The binder covers a largely acidic surface on a RimJ/RimL family protein N-acetyltransferase from Arthrobacter: one face of a helix, together with neighbouring loops and strands.

Target sequence: METTLQTERLILNRPRGEDVDAMFRILSDRRTTRHNPGDTLGWREEAEGLFAHWEDQWDRHGVGYFAVRLPERTDPIGFAGVKHVLLDDRPVLDLYYRLEYRSWGKGYGTEAVRAVVVHVNELLELPPIMARVKPRNVASAKIVAGLGFIRAPGLDLSADDEHEDVYVLNWDRQL

The starting design is a 66-residue helical minibinder: SRRARLEFRYFLRRFERRASRRLAKRGEEERVPEVVAAFEAYIRDMFARGESHYISPEDYLRKLLA

All structures and outcomes here are computed predictions, and none has been confirmed by experiment. Each candidate is made from the best design so far, the incumbent, and compared with it.

The first candidate has glutamine in place of Tyr10, isoleucine in place of Asp59 and histidine in place of Lys63. Tyr10 rests on target Gly49 and Leu50, Asp59 pairs with target Arg132, and Lys63 has no steady partner. Predicted affinity falls sharply. The model cannot place this binder reliably; losing the ring, the salt bridge or both may be responsible.

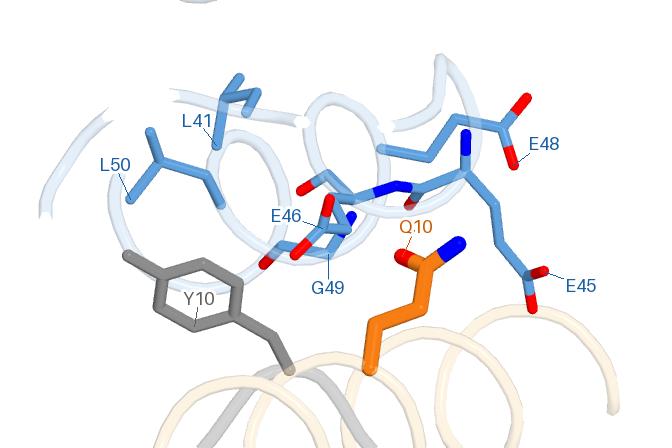
Glutamine in place of Tyr10, overlaid on the earlier pose near target Gly49 and Leu50, with the old side chain gray, the new orange and target residues blue. Only one of the repeated predictions is pictured each time, with dashes for its possible hydrogen bonds; only those that persist from model to model count as bonds in the text.

Next come leucine in place of Arg13, which meets target Trp43 and Glu45, and tryptophan in place of loop residue Gly50, whose backbone hydrogen-bonds to target Arg60. Modelled binding is essentially unaltered, and the incumbent stays. Leucine lies against target Trp43 and Glu46, and tryptophan against Arg60, so packing may offset the lost polar contacts.

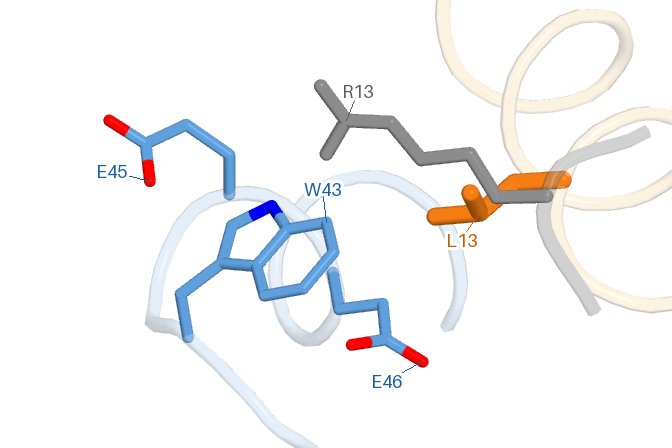
Leucine in place of Arg13, beside target Trp43, Glu45 and Glu46.

If the binder takes only leucine in place of that same Gly50, its engagement will likely be impaired. Leucine merely grazes target Arg60 and loses the backbone hydrogen bond, apparently with too little packing in return.

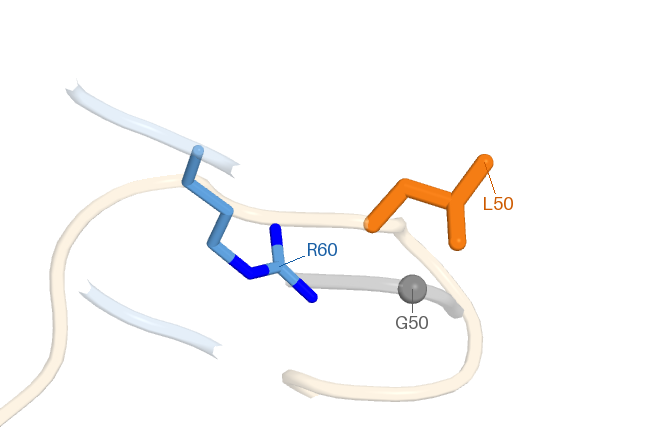
Leucine in place of Gly50, beside target Arg60.

Asparagine in place of Glu7, which hydrogen-bonds to target His53 near the like-charged Asp56, comes with asparagine in place of the unengaged Lys63. This variant loses predicted affinity. Asn7 keeps the hydrogen bond, but binder Arg3 and Arg13 each lose a salt bridge, which may outweigh any relief from repulsion.

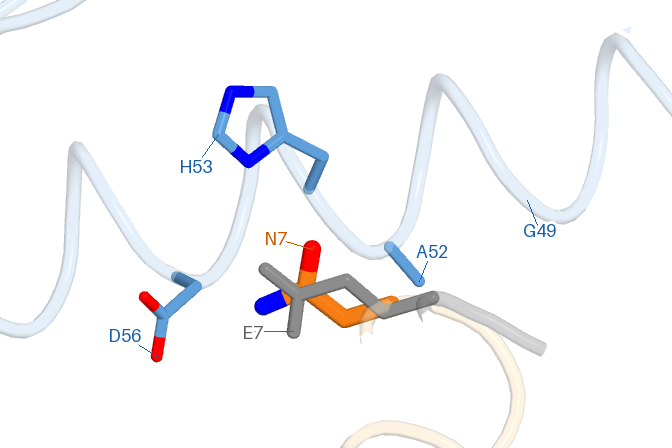
Asparagine in place of Glu7, near target Ala52, His53 and Asp56.

Another candidate puts tyrosine in place of Arg2, phenylalanine in place of Leu6 and valine in place of Phe11. Arg2 and Leu6 skim the target helix around Glu48, while Phe11 leans on target His53. The computed effect is strongly affinity-reducing. No dependable pose emerges, so crowding at position 6 and the missing ring at 11 are only possibilities.

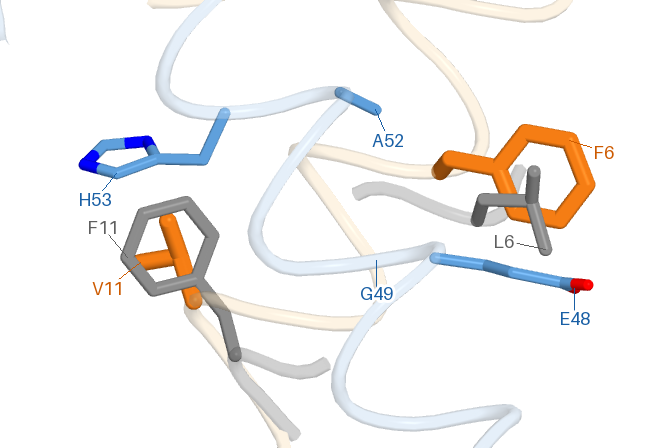
Phenylalanine in place of Leu6 and valine in place of Phe11, near target Glu48 and His53.

Methionine in place of Glu7, the acid beside target His53 and Asp56, yields a binder expected to grip more firmly, and it becomes the incumbent. Methionine lies across target Ala52, His53 and Asp56. A flexible nonpolar chain seems to suit this patch better than a hydrogen-bonding one.

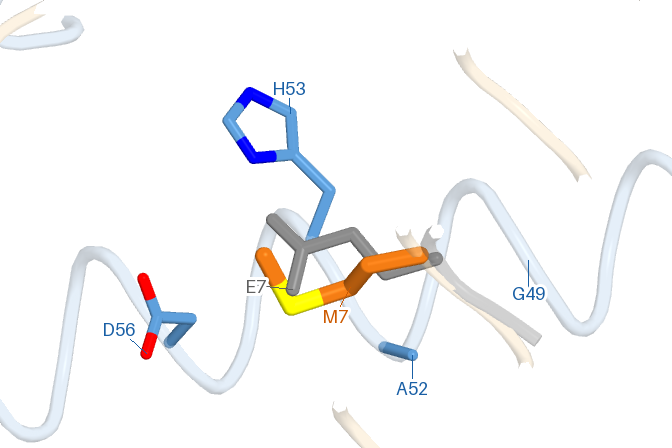
Methionine in place of Glu7, with target Ala52, His53 and Asp56.

Now take glycine in place of Arg14, methionine in place of Glu51 and leucine in place of Tyr54. The old residues respectively pair with target Asp39, brush target Arg60 and bond backbone to backbone with target Leu86. Predicted affinity stays about where it was, and nothing carries forward. Positions 14 and 54 disengage, perhaps offset by binder Arg17 reaching target Gly38 and binder His53 reaching target Val85.

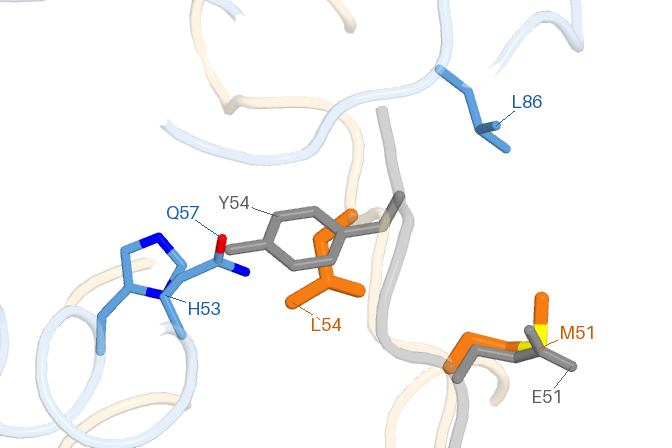
Leucine in place of Tyr54 and methionine in place of Glu51, with target His53, Gln57 and Leu86.

The next candidate combines tyrosine in place of Met7, glutamine in place of Phe11 and arginine in place of Lys25. Met7 and Phe11 both press on target His53, and Lys25 pairs with target Asp161. The result is much weaker modelled binding. Tyrosine keeps only target His53, glutamine scarcely reaches it, and arginine switches to target Glu162. Thinner packing on the target helix is the likeliest cause.

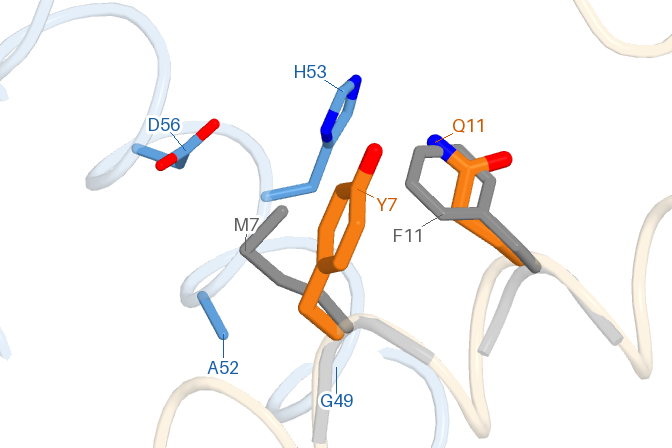
Tyrosine in place of Met7 and glutamine in place of Phe11, near target Ala52, His53 and Asp56.

Glutamine in place of Arg14 and isoleucine in place of Arg18 alter two salt-bridge partners of target Asp39. Engagement will likely be enhanced, and both mutations carry forward. Gln14 hydrogen-bonds to that aspartate, and Ile18 lightly touches target Gly38. Binder Arg17 gains bonds to the target backbone and Arg21 settles on target Pro37, suggesting that close fit matters more here than charge.

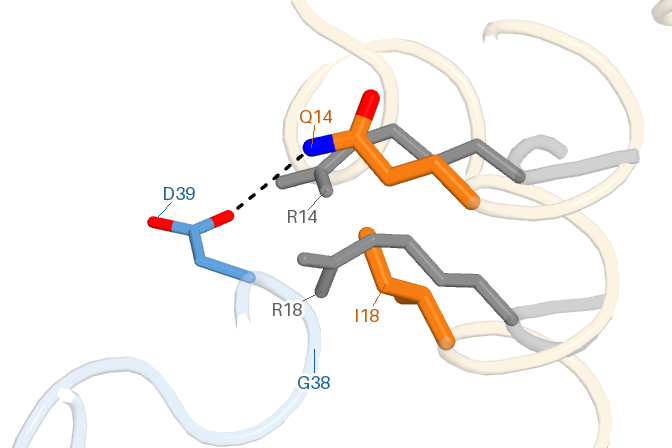
Glutamine in place of Arg14 and isoleucine in place of Arg18, beside target Gly38 and Asp39.

A variant with valine in place of Ile55, a loop residue just brushing target Leu86, roughly keeps its predicted affinity and is not adopted. Valine makes the same glancing contact, so the extra carbon probably contributes little.

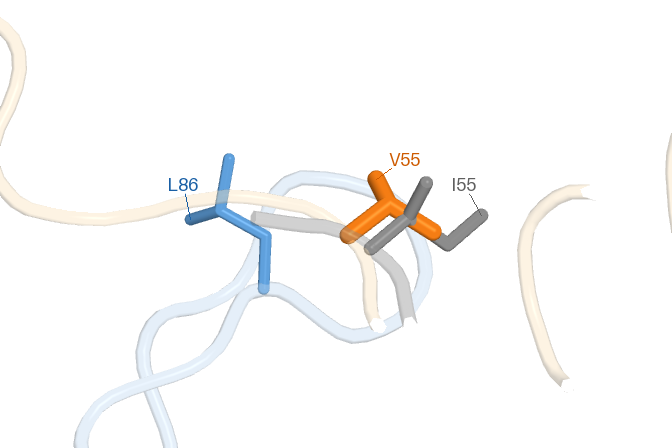
Valine in place of Ile55, beside target Leu86.

Then come arginine in place of Ile18, which grazes target Gly38, and threonine in place of Ser20, which has no steady partner. The pair is computed to be affinity-reducing. Thr20 stays unengaged, while Arg18 recovers its bridge to target Asp39 and binder Gln14 loses its bond there. The two may compete for the aspartate.

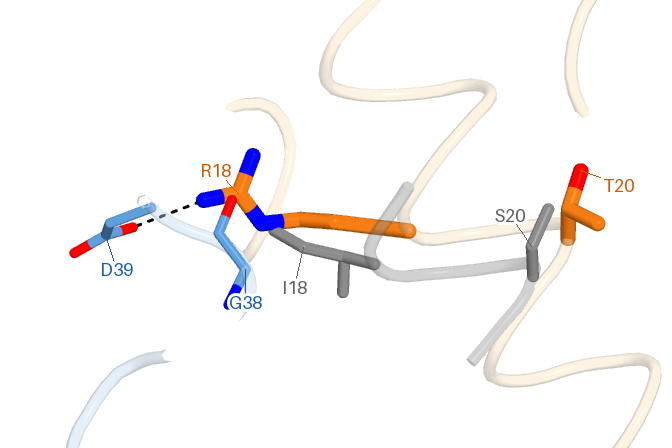
Arginine in place of Ile18 and threonine in place of Ser20, with target Gly38 and Asp39.

Consider methionine in place of Arg3, proline in place of Ser52 and glutamine in place of the binder's His53. Arg3 meets target Ala52 and nearby acids, Ser52 contacts target Gln57, Arg60 and His61, and the histidine rests on target His84 and Leu86. This binder is expected to grip more firmly and becomes the incumbent. Met3 retains target Ala52, Gln53 hydrogen-bonds to target Gln57 and Arg60, and binder Tyr54 moves onto the target strand from His84 to Leu86. Proline may stabilize the rearranged loop, though its contribution is not isolated.

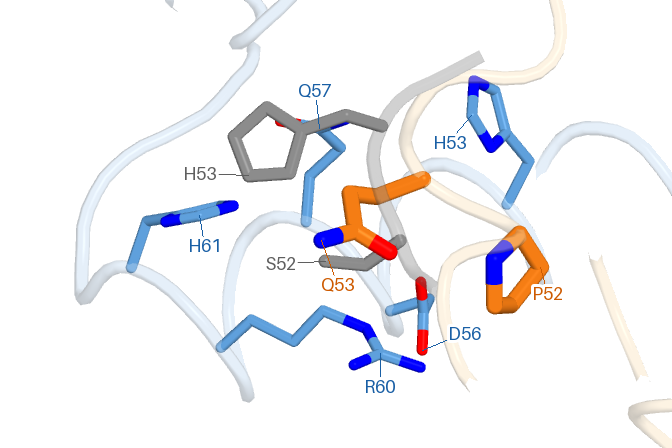
Glutamine in place of binder His53 and proline in place of Ser52, near target Gln57 and Arg60, with the old binder overlaid on the new pose.

With histidine in place of both Ile18, which sits on target Gly38, and Pro52, which skims target His53, Asp56 and Arg60, predicted affinity falls. The histidines add hydrogen bonds to target Asp39 and Arg60, but binder Gly50 loses its own to Arg60. The contacts do not clearly explain the loss.

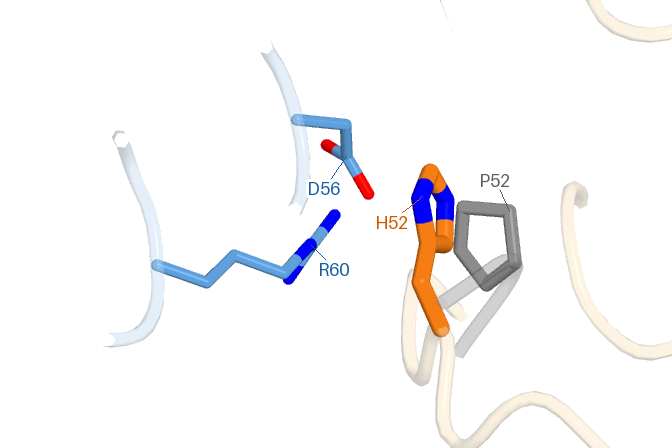
Histidine in place of Pro52, beside target Asp56 and Arg60.

Histidine in place of Gln53 alone changes the partner of target Gln57 and Arg60. It produces weaker modelled binding. Histidine returns to target His84 and Leu86, and binder Tyr54 loses both, so glutamine probably helps partly by leaving that strand to the tyrosine.

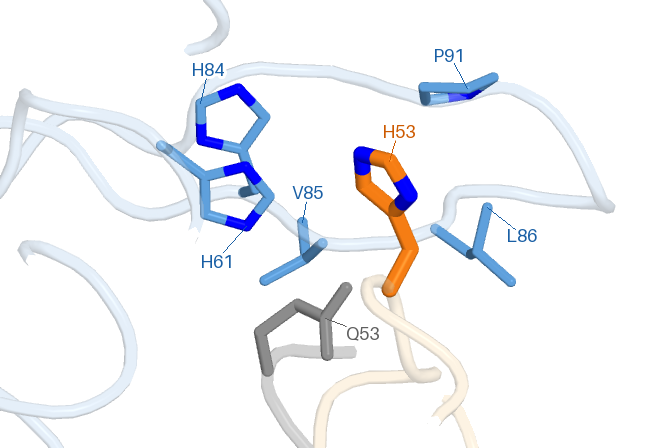
Histidine in place of Gln53, near target His84, Leu86 and Pro91, with the old binder overlaid on the new pose.

If the binder takes glutamine in place of Arg21, now only brushing target Pro37, and lysine in place of Gln53, which bonds to target Arg60, its engagement will likely be severely impaired. Gln21 finds no steady partner. Lysine reaches target His61 but brings positive charge beside Arg60, a plausible source of repulsion.

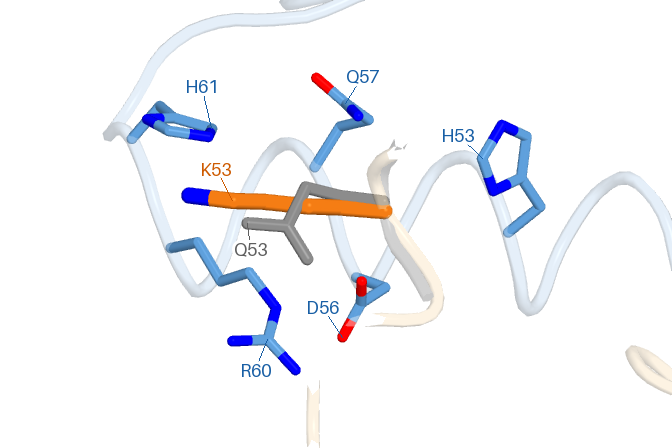
Lysine in place of Gln53, near target Gln57, Arg60 and His61.

Another candidate has lysine in place of Arg2, phenylalanine in place of Met3 and glutamine in place of Phe11, residues that meet target Glu48, Ala52 and His53 respectively. It loses a great deal of predicted affinity. Phe3 keeps its contact, but the salt bridge at position 2 goes and Gln11 hardly touches the target. Each candidate lacking Phe11 fares badly, implicating that ring, although it is never changed alone.

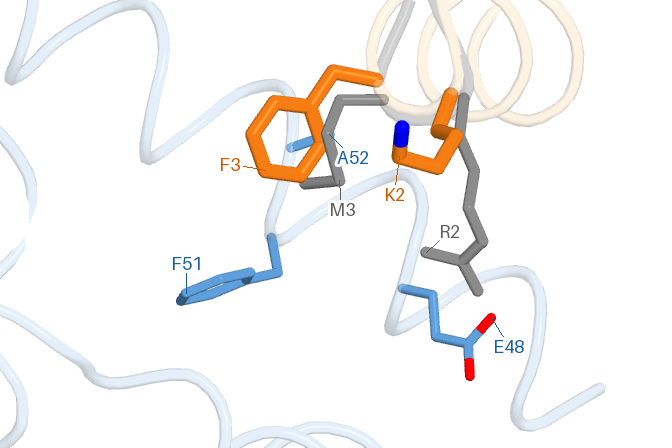
Phenylalanine in place of Met3 and lysine in place of Arg2, near target Glu48, Phe51 and Ala52.

Threonine in place of the unengaged Ser20 joins serine in place of Pro52 and histidine in place of Gln53, both neighbours of target Arg60. The combination is computed to be affinity-reducing. Binder Ser52 and His53 resume their earlier contacts while Thr20 stays free, again suggesting that the older loop arrangement is less favorable.

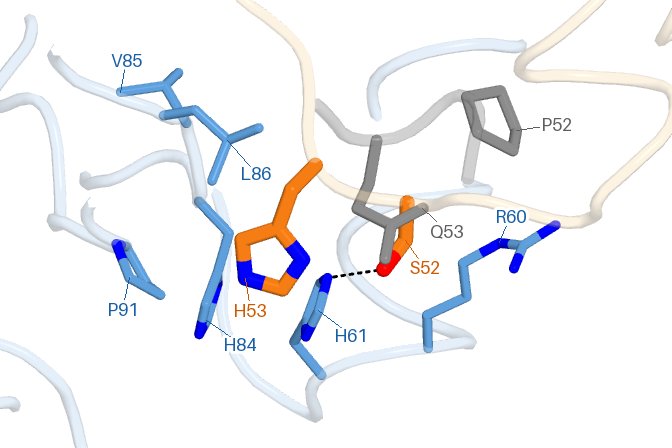
Histidine in place of Gln53 and serine in place of Pro52, near target Arg60, His84 and Leu86, with the old binder overlaid on the new pose.

The best design overall carries Met3, Met7, Gln14, Ile18, Pro52 and Gln53, and is predicted to bind far better than the start.

Its sequence: SRMARLMFRYFLRQFERIASRRLAKRGEEERVPEVVAAFEAYIRDMFARGEPQYISPEDYLRKLLA

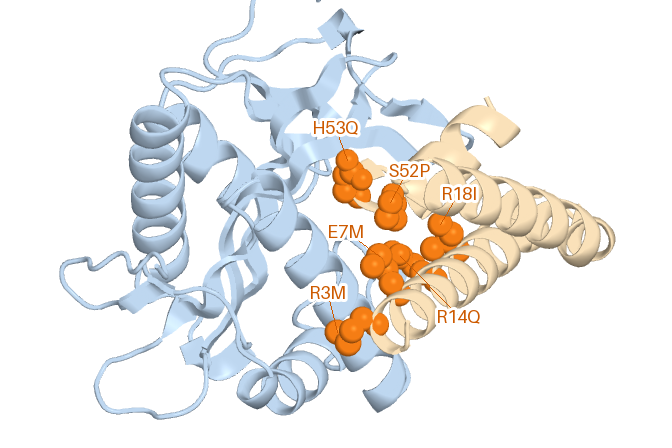
The final complex, with the target pale blue, the binder pale orange and side chains that differ from the start as orange spheres.

The predictions favor a binder whose first helix lays nonpolar and aromatic side chains on the target helix: methionine at 7 most clearly, and probably Tyr10 and Phe11. Near target Gly38 and Asp39, they prefer glutamine at 14 with isoleucine at 18 over two arginines. In the loop they favor Gly50, Pro52 and a neutral Gln53 facing target Arg60, with Tyr54 on the target strand. Salt bridges flank this core, from binder Arg22, Lys25 and Arg26 to target Asp160 through Glu162, and from binder Asp59 to target Arg132, though none is tested alone. The predictions argue against an acid at 7, smaller or polar substitutes for the rings at 10 and 11, leucine at 50, and histidine or, less certainly, a positive charge at 53.